# Minibinder design against a viral metagenome terminase

The target was a terminase from a viral metagenome, possibly a single domain of it.

Target sequence: MQKIEERFLTLLRSNRLHAFYAAHRILDDIGTSVLYIAARELVSRARYLYITDTLEKAECANQMASQIVAVLDSRNQDVSELNADITKNLQMF

Starting binder sequence: SEKAARKRFEELLAASKLSKKSKALYTKYFNEAVILKRAGGGDPAIMEKIEAVVDKAFDVFWDIVNDGSVSKKDKAIAKQIMKVVVRYFILGQ

Computed backbone of the complex, before any changes:
């Protein structure tokens, strides 16, 4: 895994709004497999945050997953399962 | 601990007027997750299976939240059940 991808995952795992903005700015530099894994982790984390933390943080994680999915979609990746799970989260919120 | 998590889980179920079906599914998935955690809760492969079982518990929660016949109080109890589940099985608390 490249240094920029380690930085990207570190930013996402902080669960801070400013860190999500920083991660968003480098999305185009991140490998497709890392993006998919990150989106999958954020979808699950959004549910856990909704249960154990705040709706605001849960929505932020889910929105970041959606932004990653947009990049994956632009790279012709199958995002149907990720989109379904993002939508399911919004219905639970 | 497992003992504390089970005690709280059982107290919440008993306090609720959730349907027999919902209580049975919650209990089924709690027990399945316990078996997996005992088998090797630190192993990434086992953890993946635990997360899948917790996802099934989220499906039960999703159905409860979207059921107009379920009281506000019982929806809140269902959320507290998920809090026990996520804290113990996902967060290791």
């Amino acid at each position: 895994m490249q240094k920029i991808e380690e930085r990207f995952l570190t930013l996402l795992r902080s669960n801070r709004l400013h860190a999500f903005y920083a991660a968003h700015r480098i999305l185009d530099d991140i490998g497709t497999s890392v993006l998919y894994i990150a989106a999958r982790e954020l979808v699950s984390r959004a549910r856990y945050l909704y249960i154990t933390d705040t709706l605001e943080k849960a929505e932020c994680a889910n929105q970041m997953a959606s932004q990653i999915v947009a990049v994956l979609d632009s790279r012709n990746q199958d995002v149907s399962e990720l989109n379904a799970d993002i939508t399911k989260n919004l219905q639970m919120f | 601990s497992e003992k504390a998590a089970r005690k709280r889980f059982e107290e919440l179920l008993a306090a609720s007027k959730l349907s027999k079906k919902s209580k049975a599914l919650y209990t089924k998935y709690f027990n399945e997750a316990v078996i997996l955690k005992r088998a090797g809760g630190g192993d990434p492969a086992i953890m993946e299976k635990i997360e899948a079982v917790v996802d099934k518990a989220f499906d039960v929660f999703w159905d409860i939240v979207n059921d107009g016949s379920v009281s506000k109080k019982d929806k809140a109890i269902a959320k507290q059940i998920m809090k026990v589940v996520v804290r113990y099985f996902i967060l290791g608390q």

All structures and all effects of sequence changes described here were predicted by computation rather than measured.

## Nonpolar contacts of binder helices 3 and 4

Trial 1 made the replacements W62V and V86F in the starting design, which served as the template, the best design so far. The binder's Trp62, on helix 3, had rested against target Lys88, Gln91 and Met92, and its Val86, on helix 4, against target Tyr48, Ile51 and Thr52. Predicted binding was far weaker, and the model could not place the binder reliably. Valine may have left a gap, or phenylalanine may have crowded its site, but the two effects could not be separated.

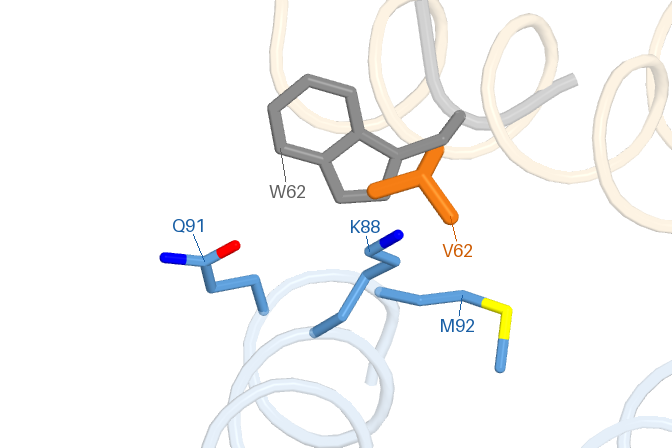
W62V beside target Lys88, Gln91 and Met92, with the old side chain in gray, the new one in orange and target residues in blue. Only one of the repeated predictions is pictured each time, with dashes for its possible hydrogen bonds; only those that persist from model to model count as bonds in the text.

Trial 2 paired F58D with W62M. Binder Phe58, also on helix 3, had lain against target Arg47, Tyr48, Ile51 and Met92, the last of which it shared with Trp62. Computed binding went down sharply, leaving no dependable arrangement of the complex. A charge in a largely nonpolar site was a plausible cause, although the loss of the tryptophan ring may have contributed.

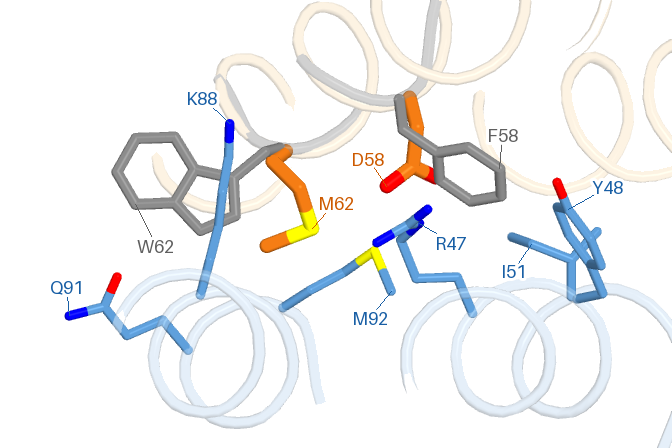
F58D and W62M laid onto the earlier design's pose, with target Arg47, Tyr48, Ile51, Lys88, Gln91 and Met92.

## Around target Arg47 and Tyr50 to Thr52

In trial 3, K79F replaced a helix 4 lysine that had leaned on target Tyr50 and Ile51. The change was predicted to impair binding. Phenylalanine touched the same residues and binder Leu91 settled against target Thr52, but binder Phe61 lost contact with Tyr50. A rigid ring may have disturbed packing that the flexible lysine allowed.

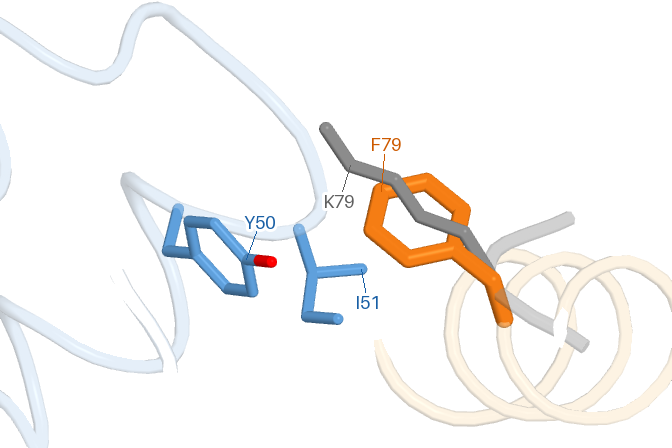
K79F with target Tyr50 and Ile51.

Trial 4 combined D55N and L91I. Binder Asp55, on helix 3, had formed a salt bridge with target Arg47, while Leu91, on helix 4, had only grazed target Thr52. Predicted binding was stronger, and this variant became the template. Asn55 made a hydrogen bond to Arg47, and Ile91 sat more fully against Thr52. Either the neutral polar contact or the closer packing could have been responsible.

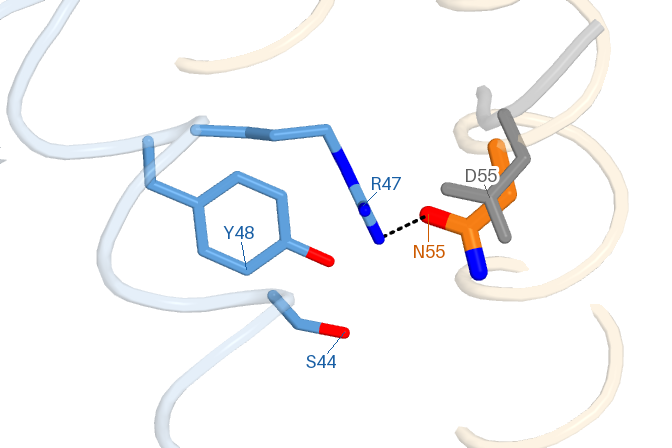
D55N with target Ser44, Arg47 and Tyr48.

Trial 5 tested K79W, again replacing the binder lysine beside target Tyr50 and Ile51. This was expected to reduce affinity greatly. Tryptophan kept those contacts and added a hydrogen bond to the backbone of Ile51. However, binder Phe61 again left Tyr50, and binder Trp62 lost the hydrogen bonds it made in the template to target Gln91 and the Lys88 backbone. Both aromatic replacements at position 79 thus seemed to unsettle helix 3, the larger ring more severely.

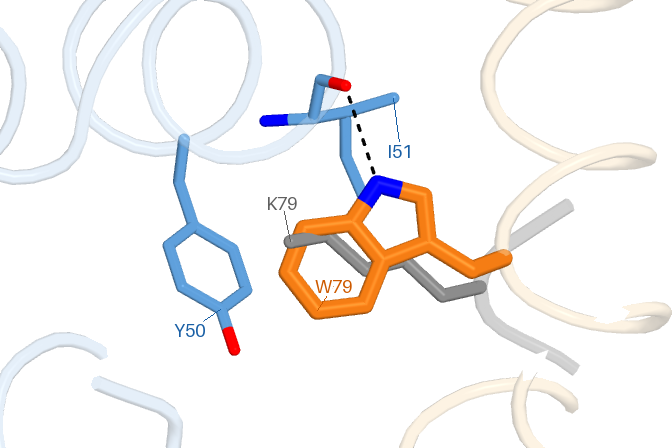
K79W with target Tyr50 and Ile51.

## The patch at target Tyr48 and Ile51

Trial 6 introduced F58Q alone, exchanging the binder ring that touched target Arg47, Tyr48, Ile51 and Met92. Computed binding fell steeply, and no trustworthy bound position emerged. A flexible, polar glutamine probably could not cover these side chains as the flat, nonpolar ring had.

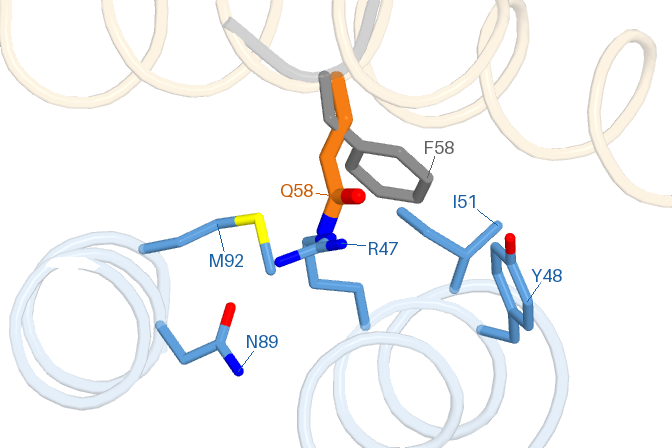
F58Q laid onto the earlier design's pose, with target Arg47, Tyr48, Ile51, Asn89 and Met92.

In trial 7, V86L lengthened the binder side chain that met target Tyr48, Ile51 and Thr52. Predicted binding was weaker. Leucine retained Tyr48 and Ile51 but lost Thr52. Binder Asn66 and Lys79 gained hydrogen bonds to the backbones of target Gln91 and Tyr50, respectively, while binder Trp62 lost its bond to Gln91 and binder Lys83 came away from Ile51. The rearrangement suggested that compact valine let helix 4 sit more snugly.

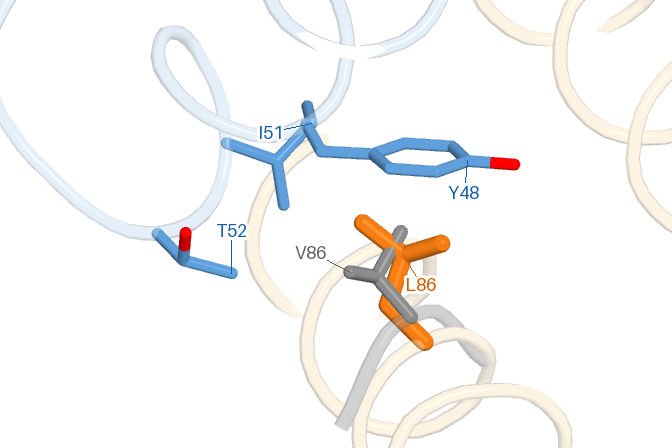
V86L with target Tyr48, Ile51 and Thr52.

Trial 8 made the replacement F58M at the binder position bordered by target Arg47, Tyr48, Ile51 and Met92. It was predicted to impair binding severely. Methionine reached only Arg47 and Ile51, and binder Trp62 lost its hydrogen bonds to target Gln91 and the Lys88 backbone. Being nonpolar was apparently not enough here, and the breadth of the ring likely mattered too.

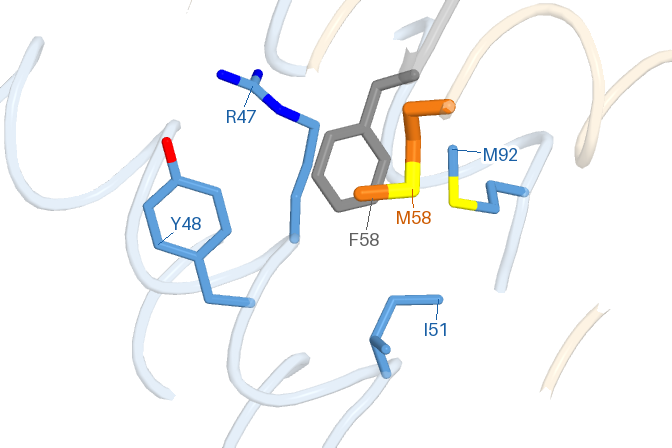
F58M with target Arg47, Tyr48, Ile51 and Met92.

## Binder helix 2

Trial 9 reversed a charge with K20E, at a binder lysine that had no persistent contact with the target. Computed binding went up, and the replacement was carried into the template. Glu20 made no lasting contact either, so the contacts did not explain the gain. An effect on overall charge or helix stability was possible.

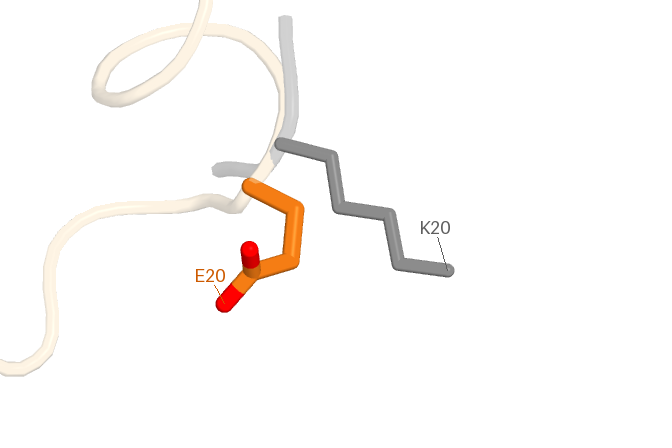
Close-up of K20E, with no target residue near enough to be drawn.

In trial 10, Y26F removed the hydroxyl from binder Tyr26, which likewise had no regular partner on the target. Predicted binding was much weaker. Phe26 also stayed off the target, yet binder Trp62 lost its hydrogen bond to target Gln91. The hydroxyl may have supported this template's shape indirectly, but the contacts did little to explain so large a drop.

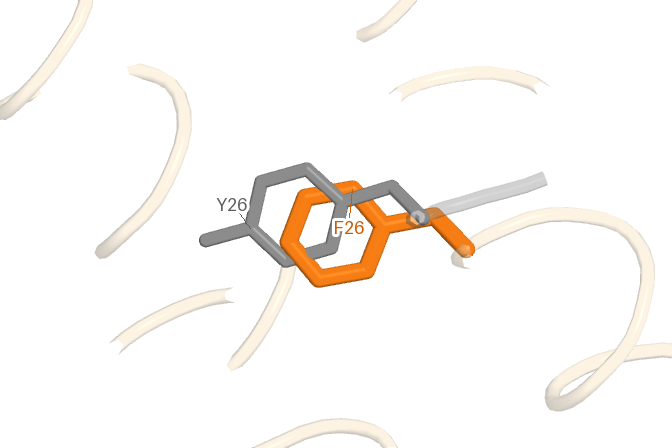
Close-up of Y26F, with no target residue near enough to be drawn.

## Along binder helix 3

Trial 11 applied F61I to the binder ring that lay against target Tyr50, Ile51 and Met92. The replacement was expected to reduce affinity greatly, and the model found no convincing way to seat the binder. The shorter, branched isoleucine probably could not span these residues.

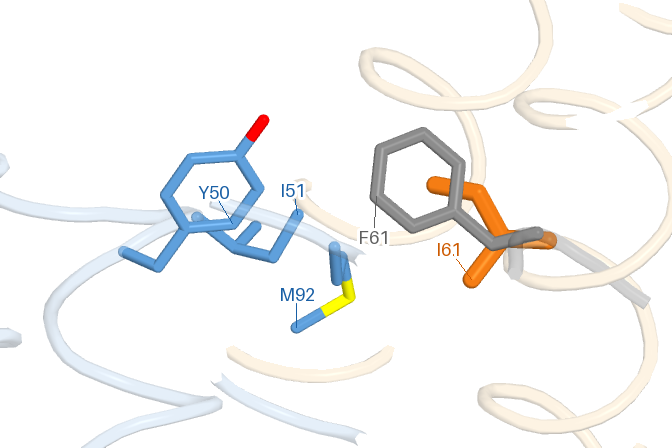
F61I with target Tyr50, Ile51 and Met92.

In trial 12, F58Y added a hydroxyl to the binder ring nestled among target Arg47, Tyr48, Ile51 and Met92. Computed binding went far down, and the binder's placement became uncertain. The site may have lacked room or a hydrogen-bond partner for the hydroxyl. Together with the glutamine and methionine results, this suggested a close fit to phenylalanine in both shape and polarity.

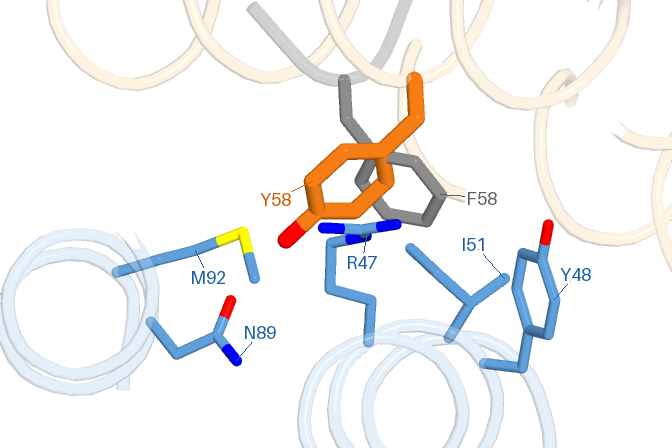
F58Y laid out with target Arg47, Tyr48, Ile51, Asn89 and Met92.

Trial 13 tested N55E, replacing the binder asparagine that hydrogen-bonded to target Arg47. Predicted binding was weaker, even though glutamate formed a salt bridge with that arginine. The longer side chain, or the cost of stripping water from a charge, may have outweighed the attraction. A preference for a neutral residue would also fit trial 4, although D55N was never tested alone.

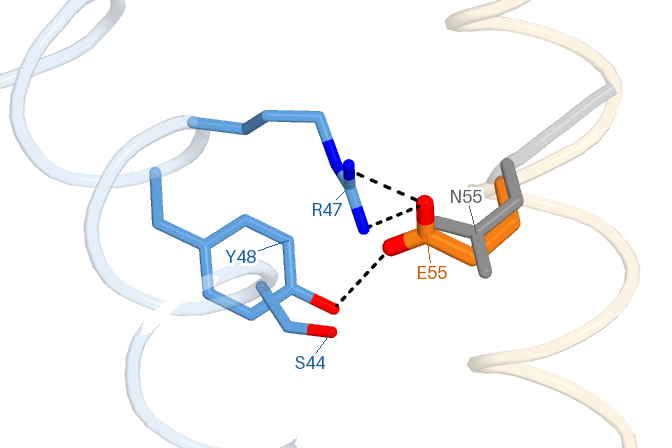
N55E with target Ser44, Arg47 and Tyr48.

Trial 14 introduced W62R. Binder Trp62 had covered target Lys88, Gln91 and Met92, with hydrogen bonds to Gln91 and the Lys88 backbone. The replacement was predicted to improve binding and joined the template. Arginine kept the packing and the backbone bond, while the bond to Gln91 disappeared, as did the salt bridge between binder Asp59 and target Lys88. Its long chain and hydrogen-bond donors probably let it stand in for tryptophan, though the contacts did not show why it did better.

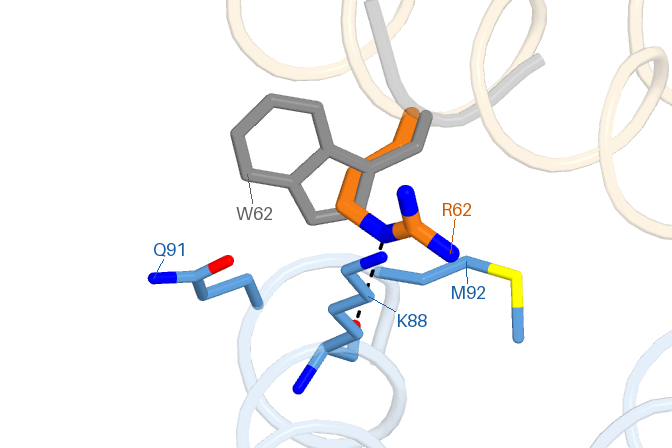
W62R with target Lys88, Gln91 and Met92.

## Binder helix 2 and the end of helix 4

In trial 15, K21E reversed the charge of binder Lys21, a helix 2 residue without a consistent target contact. Computed binding stayed about the same, and the template was retained. Glu21 also had no steady partner. The benefit of neighboring K20E therefore did not seem to come simply from making the binder more negative.

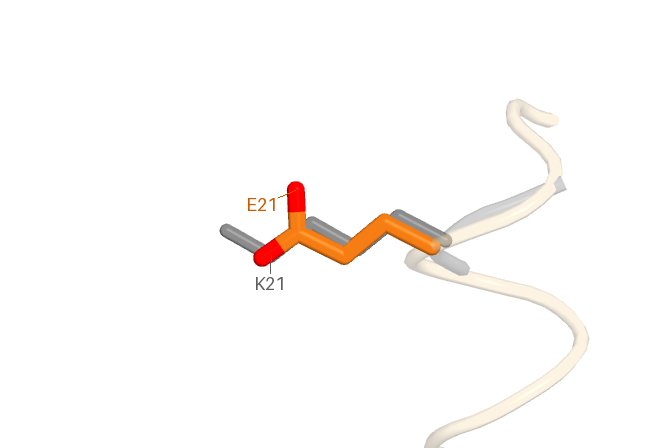
Close-up of K21E, with no target residue near enough to be drawn.

Trial 16 combined Y26F with I91L. Binder Tyr26 had no sustained target contact, and in this template binder Ile91 only brushed target Thr52. Predicted binding was essentially unchanged, so neither replacement was kept. Phe26 remained off the target, and Leu91 touched Thr52 just as lightly. The large penalty of Y26F in trial 10 did not recur, perhaps because Arg62 had replaced Trp62 or because I91L compensated.

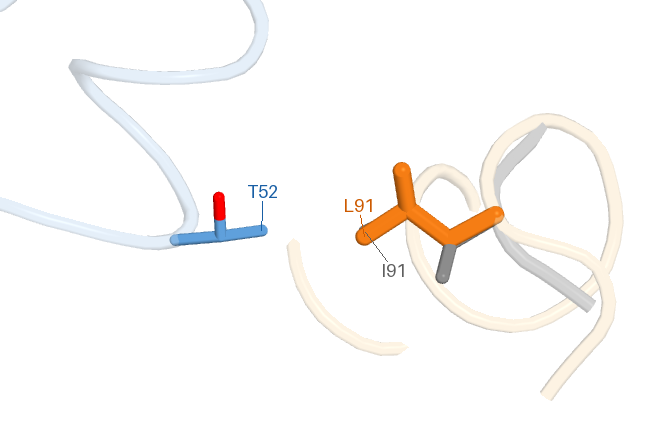
I91L with target Thr52.

## The resulting design

The best design overall came from trial 14 and carried K20E, D55N, W62R and L91I. Its predicted binding was far stronger than that of the starting design, and its interface was modelled with confidence.

Final binder sequence: SEKAARKRFEELLAASKLSEKSKALYTKYFNEAVILKRAGGGDPAIMEKIEAVVNKAFDVFRDIVNDGSVSKKDKAIAKQIMKVVVRYFIIGQ

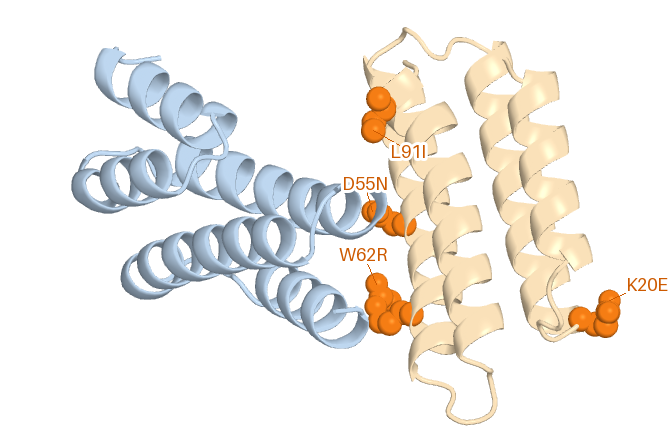
The whole final complex, with the target in pale blue, the binder in pale orange and side chains that differ from the start as orange spheres.

## What the target wants from a binder

The predictions favored a nonpolar core around target Tyr48, Tyr50, Ile51 and Met92, covered by phenylalanines at binder positions 58 and 61. Compact Val86 suited the surface formed by target Tyr48, Ile51 and Thr52, and flexible Lys79 suited Tyr50 and Ile51. Binder Met82 and Lys83 against Ile51, and Ile90 against Tyr48, completed the packing but were never varied.

Around this core, the predictions favored neutral asparagine at binder position 55, facing target Arg47, and a long hydrogen-bond donor at position 62, where arginine did better than tryptophan against target Lys88, Gln91 and Met92. Binder Asn66 also bonded to the Gln91 backbone. Away from the interface, glutamate was preferred to lysine at binder position 20, for unclear reasons.

The predictions argued against replacing either core phenylalanine, even with tyrosine at position 58, and against aromatic rings at 79, a larger side chain at 86 or glutamate at 55. Removing the hydroxyl of binder Tyr26 was risky in at least one context. An added hydrogen bond or salt bridge did not by itself mean stronger predicted binding, particularly when packing nearby was lost.